The target is an ankyrin repeat domain-containing protein from Sodalis, possibly one domain of a longer chain. Ankyrin repeats are short helical units that stack side by side and often serve as docking surfaces for other proteins.

Target sequence: MTIQILLNHNDIDINRGDQLGFTPLMRAAQGNHHAAIAELLTHPAIAINLRNISGMSALSLAVERGHTEAVQQLLSVAGVTIQQRDNAGRTPLTLAQHGRHPRIAALLERYAADAAVPR

The site poses a mixed chemical problem. Greasy side chains (Ile3, Leu7, Ile12, Ile14, Leu40) sit close to charged and polar ones (Arg27, Gln30, His33, Glu39, His43, Arg65), with a polar loop around Asp18 and Gln19 at one edge. A binder has to cover the greasy parts and still give the polar groups suitable partners. Every structure and every outcome described here is a computer prediction; nothing has been measured.

The binder is a 63-residue minibinder with two helices joined by a loop.

Starting binder: SMSARLRREVRAAAREIEDWYRENPEYADPKPIPIAEDLEEELRNLTVRLAVLLIKLQRAEAA

For this starting sequence the model finds no placement on the target that can be trusted, so its contacts can't be read.

The first mutant carries two swaps, P30R in the binder's loop and R44N on its second helix. What Pro30 and Arg44 touch beforehand is unknown, for want of a reliable placement. Change: P30R with R44N. Predicted effect on the binder's hold on the target: much tighter. A trustworthy placement now appears. Binder Arg30 lies against the target's Gln19, while binder Asn44 hydrogen-bonds to target Arg27 and Gln30 and rests on Arg27. Taking a positive charge away from the neighborhood of positive Arg27 probably helps, though the two swaps aren't separated. Both carry forward in the current lead.

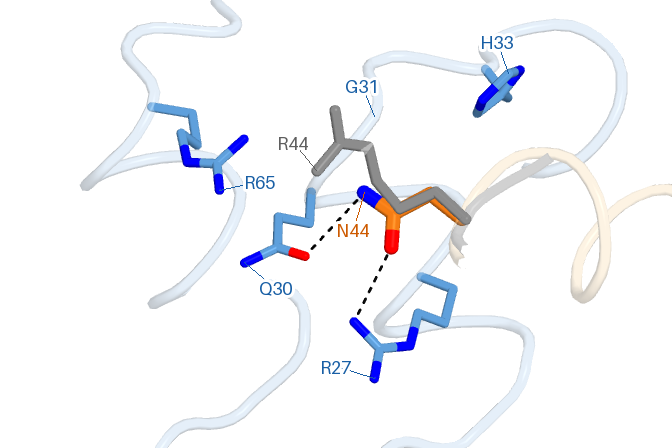
R44N in close-up, with the old side chain in gray, the new one in orange and target residues Arg27, Gln30, Gly31, His33 and Arg65 in blue. In every panel, a dashed line is a polar contact in that particular model; the description keeps to bonds found in a majority of the models.

Next come V10K on the first helix and Y27V in the loop. Val10 lies against the target's Leu7, and Tyr27 grazes Gln19 and Leu20. Bearing the V10K and Y27V substitutions, the binder is predicted to bind the target far less strongly. The model loses its reliable placement, so neither new residue has contacts worth reading. Lysine puts a charge where a greasy side chain had met a leucine, a likely source of trouble, but the loss of Tyr27's ring may matter too. The current lead stays as it was.

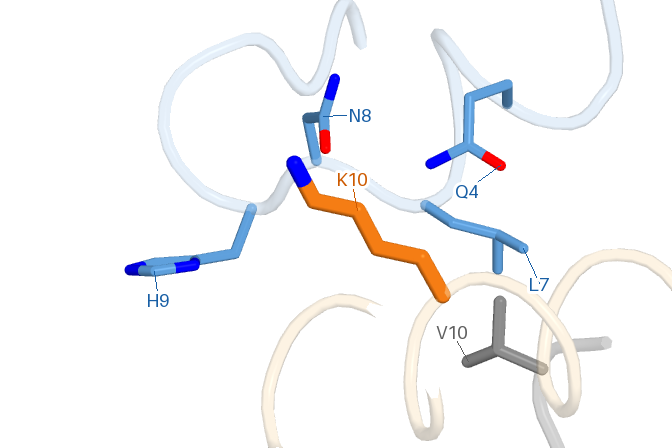
V10K laid onto the earlier design's pose, near target residues Gln4, Leu7, Asn8 and His9.

The next mutant pairs Y21F on the first helix with I55K on the second. Tyr21 hydrogen-bonds to the target's Asp18 and lies against Asp18 and Gln19; Ile55 covers Ile14, Glu39 and Leu40. Affinity annotation (Y21F, I55K), as computed: decline from the current lead. Phe21 keeps its place against Asp18 and Gln19 and adds Leu20, but has no hydroxyl with which to bond Asp18. Lys55 gives up the greasy contacts for a hydrogen bond to Thr42. Nearby, binder Arg59 loses its own bond to Thr42. Trading a greasy side chain for a charged one beside Ile14 and Leu40 is a plausible cost, but the blame can't be divided. Neither swap is kept.

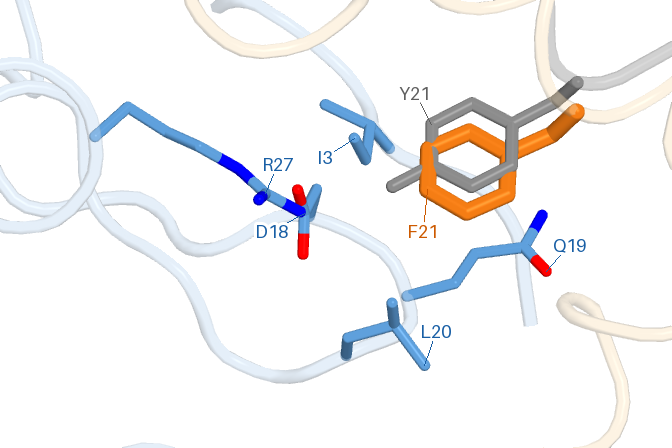
Y21F in close-up, with target residues Ile3, Asp18, Gln19, Leu20 and Arg27.

N45A stands alone, on the second helix. Asn45 hydrogen-bonds to the target's His33. Change: N45A. Predicted effect on the binder's hold on the target: tighter. Ala45 only brushes His33, and binder Tyr21 loses its hydrogen bond to Asp18, while binder Gln58 newly lies against Ile12. On contacts alone the gain is hard to explain. Alanine favors helices more than asparagine does, so a steadier helix is one possible reason. N45A joins the current lead.

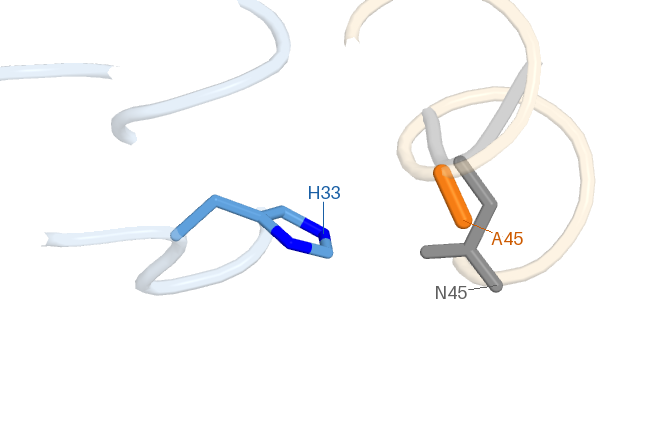
N45A in close-up, with target residue His33.

Q58N shortens a side chain further along the same helix. Gln58 rests against the target's Ile12 and hydrogen-bonds to His43. Bearing the Q58N substitution, the binder is predicted to bind the target less strongly. Asn58 still meets Ile12 but no longer bonds His43. Two contacts elsewhere also go, binder Ala14 with Ile3 and binder Val48 with Arg27. Asparagine is one carbon shorter than glutamine, which probably leaves it short of the histidine. Gln58 remains in the current lead.

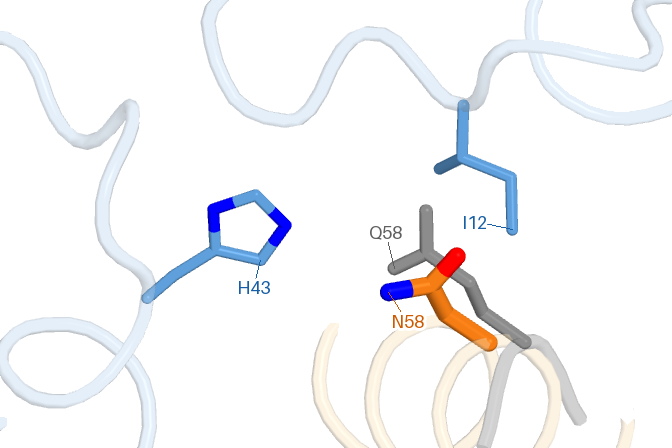
Q58N in close-up, with target residues Ile12 and His43.

E41T is another single swap on the second helix. Glu41 makes only light contact with the target's Gly31 and His33. Affinity annotation (E41T), as computed: decline from the current lead. Thr41 has no lasting contact with the target, and the neighboring binder residue Glu40 loses its salt bridge with Arg27. Tyr21 regains its bond to Asp18, which evidently doesn't make up for the rest. Removing a negative charge from a region that holds Arg27 and His33 is a likely reason. Glu41 stays.

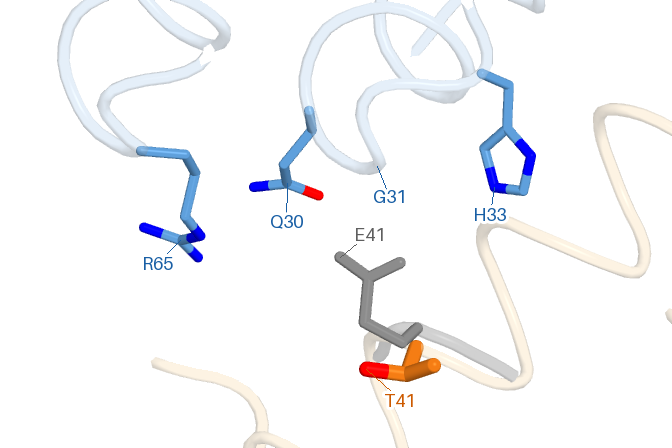
E41T in close-up, with target residues Gln30, Gly31, His33 and Arg65.

Three swaps on the second helix follow together: E41N, N44D and T47D. Glu41 brushes Gly31 and His33, Asn44 hydrogen-bonds to Arg27 and Gln30 and lies on Arg27, and Thr47 also lies against Arg27. Change: E41N, N44D, T47D. Predicted effect on the binder's hold on the target: much looser. No dependable placement survives, so the new contacts are unknown. Two added acids near Arg27 might be expected to help by charge alone, so simple attraction doesn't explain this result, and the three swaps can't be told apart. None is carried forward.

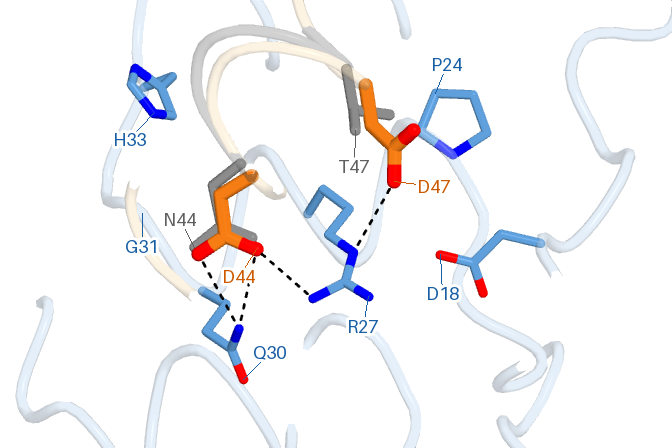
N44D and T47D in close-up, with target residues Asp18, Pro24, Arg27, Gln30, Gly31 and His33.

Y21M and E41Q come as a pair. Tyr21 rests against the target's Gln19, and Glu41 lightly touches Gly31 and His33. Bearing the Y21M and E41Q substitutions, the binder is predicted to bind the target less strongly. Met21 merely skims Gln19, Gln41 holds nothing steadily, and binder Glu40 again loses its salt bridge with Arg27. Glutamine is close to glutamate in size but has no charge, so lost charge is a fair suspicion at 41; the share due to Met21 is unclear. The current lead is unchanged.

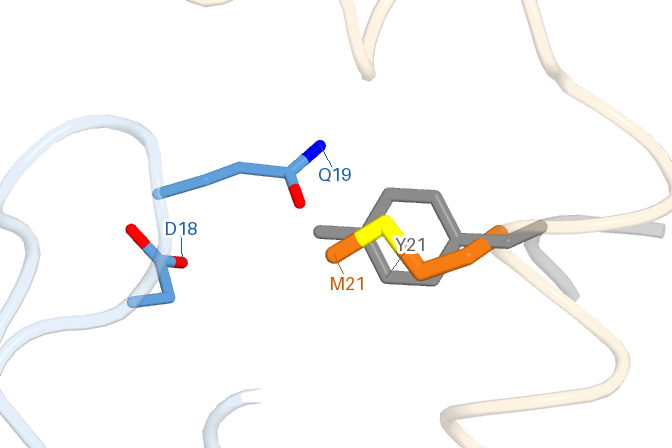
Y21M in close-up, with target residues Asp18 and Gln19.

D29G changes the loop. Asp29 does little more than brush the target's Gln19. Affinity annotation (D29G), as computed: improvement over the current lead. Gly29 touches Gln19 and Leu20 just as lightly. Elsewhere, binder Leu57 comes to rest on His9 while binder Ala14 leaves Ile3. These contacts don't account for the gain; glycine's greater backbone freedom in a loop may contribute. D29G is kept.

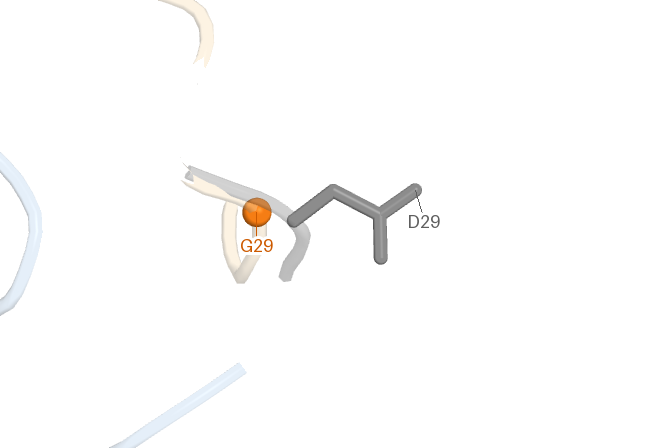
D29G in close-up; no target residue lies close enough to be drawn.

The next mutant combines R30H in the loop with I55M and R59Q on the second helix. Arg30 grazes the target's Gln19, Leu20 and Ile53. Ile55 covers Ile14, Glu39, Leu40 and His43. Arg59 forms a salt bridge with Glu39 and a hydrogen bond to Thr42. Change: R30H, I55M, R59Q. Predicted effect on the binder's hold on the target: much looser. His30 actually gains a hydrogen bond to the backbone of Gln19, and Met55 keeps all of Ile55's contacts, but Gln59 holds nothing steadily. An uncharged glutamine can't form a salt bridge with Glu39, which makes R59Q the leading suspect, though not a proven one. All three swaps are dropped.

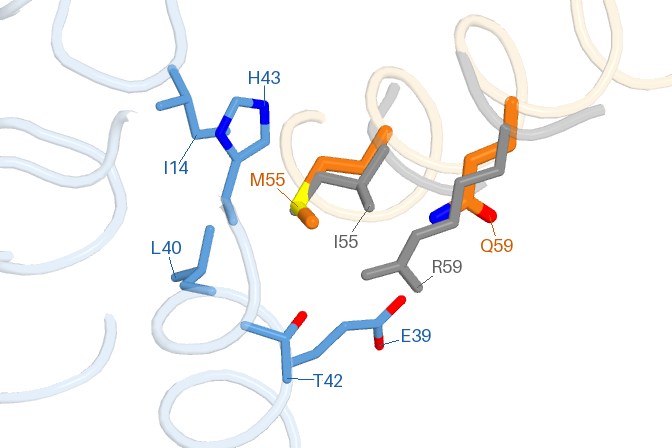
I55M and R59Q in close-up, with target residues Ile14, Glu39, Leu40, Thr42 and His43.

Another triple follows: W20F on the first helix, V52L and Q58E on the second. Trp20 has no steady contact with the target, Val52 lies against Ala36, and Gln58 hydrogen-bonds to His43. Bearing the W20F, V52L and Q58E substitutions, the binder is predicted to bind the target more strongly. Phe20 still touches nothing steadily. Leu52 covers Ala36 and reaches Glu39, while Glu58 keeps the bond to His43 and adds contact with Ile12. Some contacts vanish, among them the salt bridge between binder Glu40 and Arg27. Leucine's extra bulk and a negative charge beside a histidine both seem suitable, but the gain belongs to the set. All three enter the current lead.

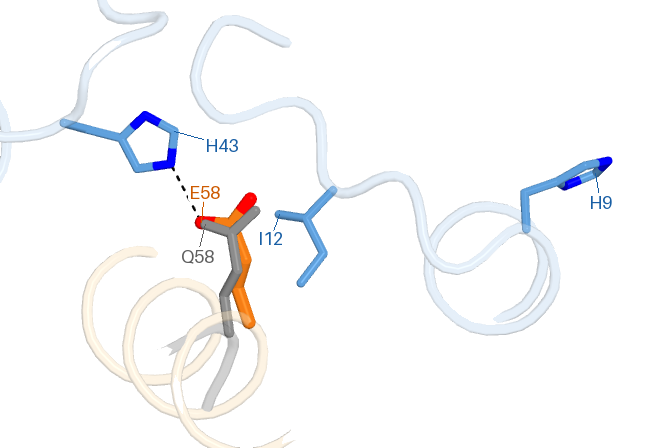
Q58E in close-up, with target residues His9, Ile12 and His43.

E40D and E41I alter neighboring acids on the second helix. Glu40 hydrogen-bonds to the target's Gln30, lies against it and forms a salt bridge with Arg65; Glu41 now hydrogen-bonds to His33. Affinity annotation (E40D, E41I), as computed: steep decline from the current lead. Asp40 keeps the salt bridge but loses Gln30, and Ile41 has no lasting contact. Binder Tyr27 also loses its backbone hydrogen bond to Gln19. Isoleucine can't replace glutamate's polar bond to His33, a likely part of the loss, though E40D clouds the picture. Both glutamates stay.

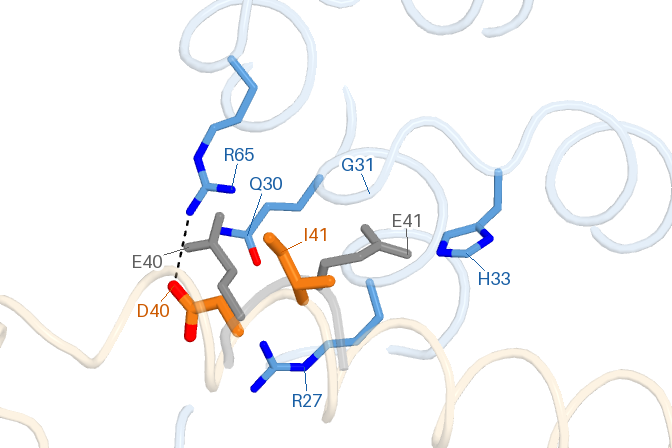
E40D and E41I in close-up, with target residues Arg27, Gln30, Gly31, His33 and Arg65.

N44Q lengthens a side chain by one carbon. Asn44 hydrogen-bonds to both Arg27 and Gln30 on the target and rests against both. Change: N44Q. Predicted effect on the binder's hold on the target: looser. Gln44 keeps Gln30 but loses Arg27, and binder Glu40 loses its contacts with Gln30. New contacts from binder Leu50 to Leu6 and from Ile55 to Leu40 don't compensate. The amide is the same, so the added length is probably what fits poorly. Asn44 stays.

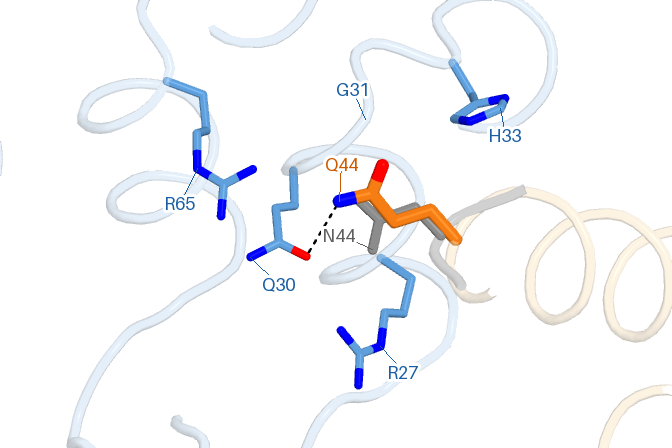
N44Q in close-up, with target residues Arg27, Gln30, Gly31, His33 and Arg65.

E58T returns to the end of the second helix. Glu58 lies against the target's Ile12 and hydrogen-bonds to His43. Bearing the E58T substitution, the binder is predicted to bind the target less strongly. Thr58 just touches Ile12 and leaves His43 without its partner. Threonine is shorter and uncharged, and either property could explain the loss. The current lead keeps Glu58.

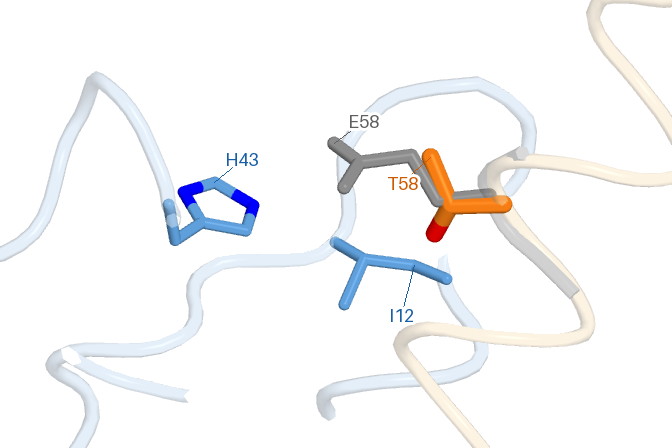
E58T in close-up, with target residues Ile12 and His43.

Y21N comes with E41Q. Tyr21 now makes only faint contact with the target's Asp18, Gln19 and Arg27, while Glu41 hydrogen-bonds to His33. Affinity annotation (Y21N, E41Q), as computed: steep decline from the current lead. Neither Asn21 nor Gln41 holds the target steadily, and Tyr27's backbone bond to Gln19 is lost. Asparagine has neither the ring nor the bulk of tyrosine, which may matter here, but E41Q shares the blame. Neither swap is kept.

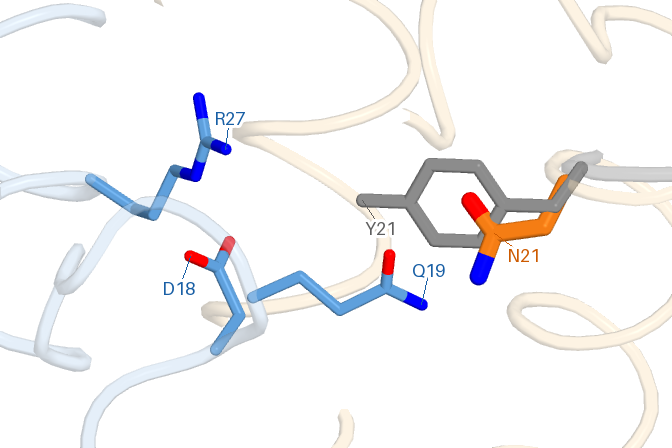
Y21N in close-up, with target residues Asp18, Gln19 and Arg27.

K31R trades one positively charged loop residue for another. Lys31 just grazes the target's Leu20. Change: K31R. Predicted effect on the binder's hold on the target: neither tighter nor looser. Arg31 grazes Leu20 in the same way. With charge preserved and so little contact at stake, the flat result is unsurprising. Lys31 stays.

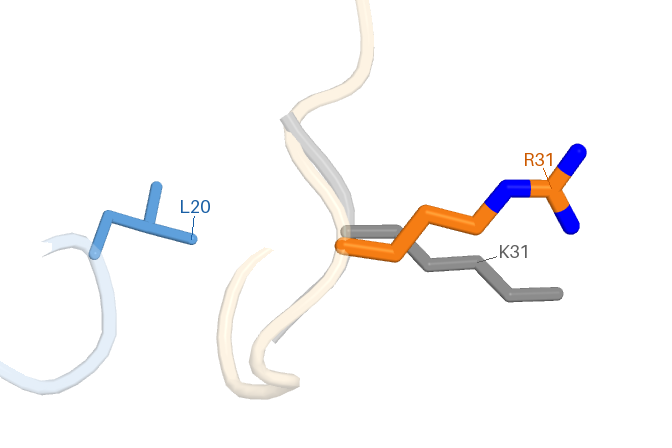
K31R in close-up, with target residue Leu20.

The best design overall is therefore the one that carries P30R, R44N, N45A, D29G, W20F, V52L and Q58E. It is predicted to bind far better than the starting binder, with a placement the model trusts.

Final binder: SMSARLRREVRAAAREIEDFYRENPEYAGRKPIPIAEDLEEELNALTVRLALLLIKLERAEAA

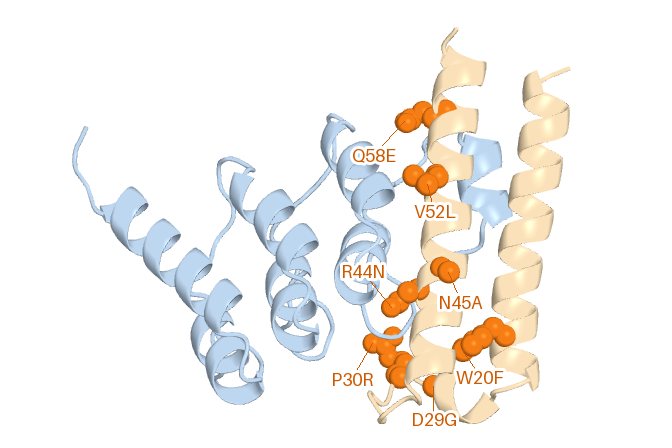
The whole final complex, with the target in pale blue, the binder in pale orange and the side chains that differ from the start as orange spheres.

What the predictions favor is a second helix that alternates greasy and polar contacts. Position 44 wants asparagine, short and neutral, bonded to the target's Arg27 and Gln30; glutamine alone there is predicted to weaken binding. Position 41 wants glutamate facing His33: threonine alone costs affinity in the model, and asparagine, glutamine and isoleucine all appear in weaker mutants, though always with other swaps. Position 58 wants a side chain long enough to bond His43 while covering Ile12. Glutamine and glutamate both do this, and asparagine and threonine fall short.

Glu40, paired with Arg65 and Gln30, and Arg59, paired with Glu39, look worth keeping, though each was changed only in company. The same doubt covers the greasy positions. Val10 near Ile3, Ile55 against Ile14 and His43, and Leu52 over Ala36 seem to want greasy side chains, and lysine at 10 or 55 appears only in weaker mutants. Tyr21 and Tyr27, near the Gln19 loop, are also best left as they are, since every mutant that changes them is predicted to be weaker.

Contact counting has its limits. Ala45 and Gly29 each improve the prediction alone without clear new contacts of their own, so a small residue can be worth trying at the edge of the interface. The main things to avoid are shortening a side chain that reaches a polar partner, removing the charge at 41, and assuming that extra acids near Arg27 must help.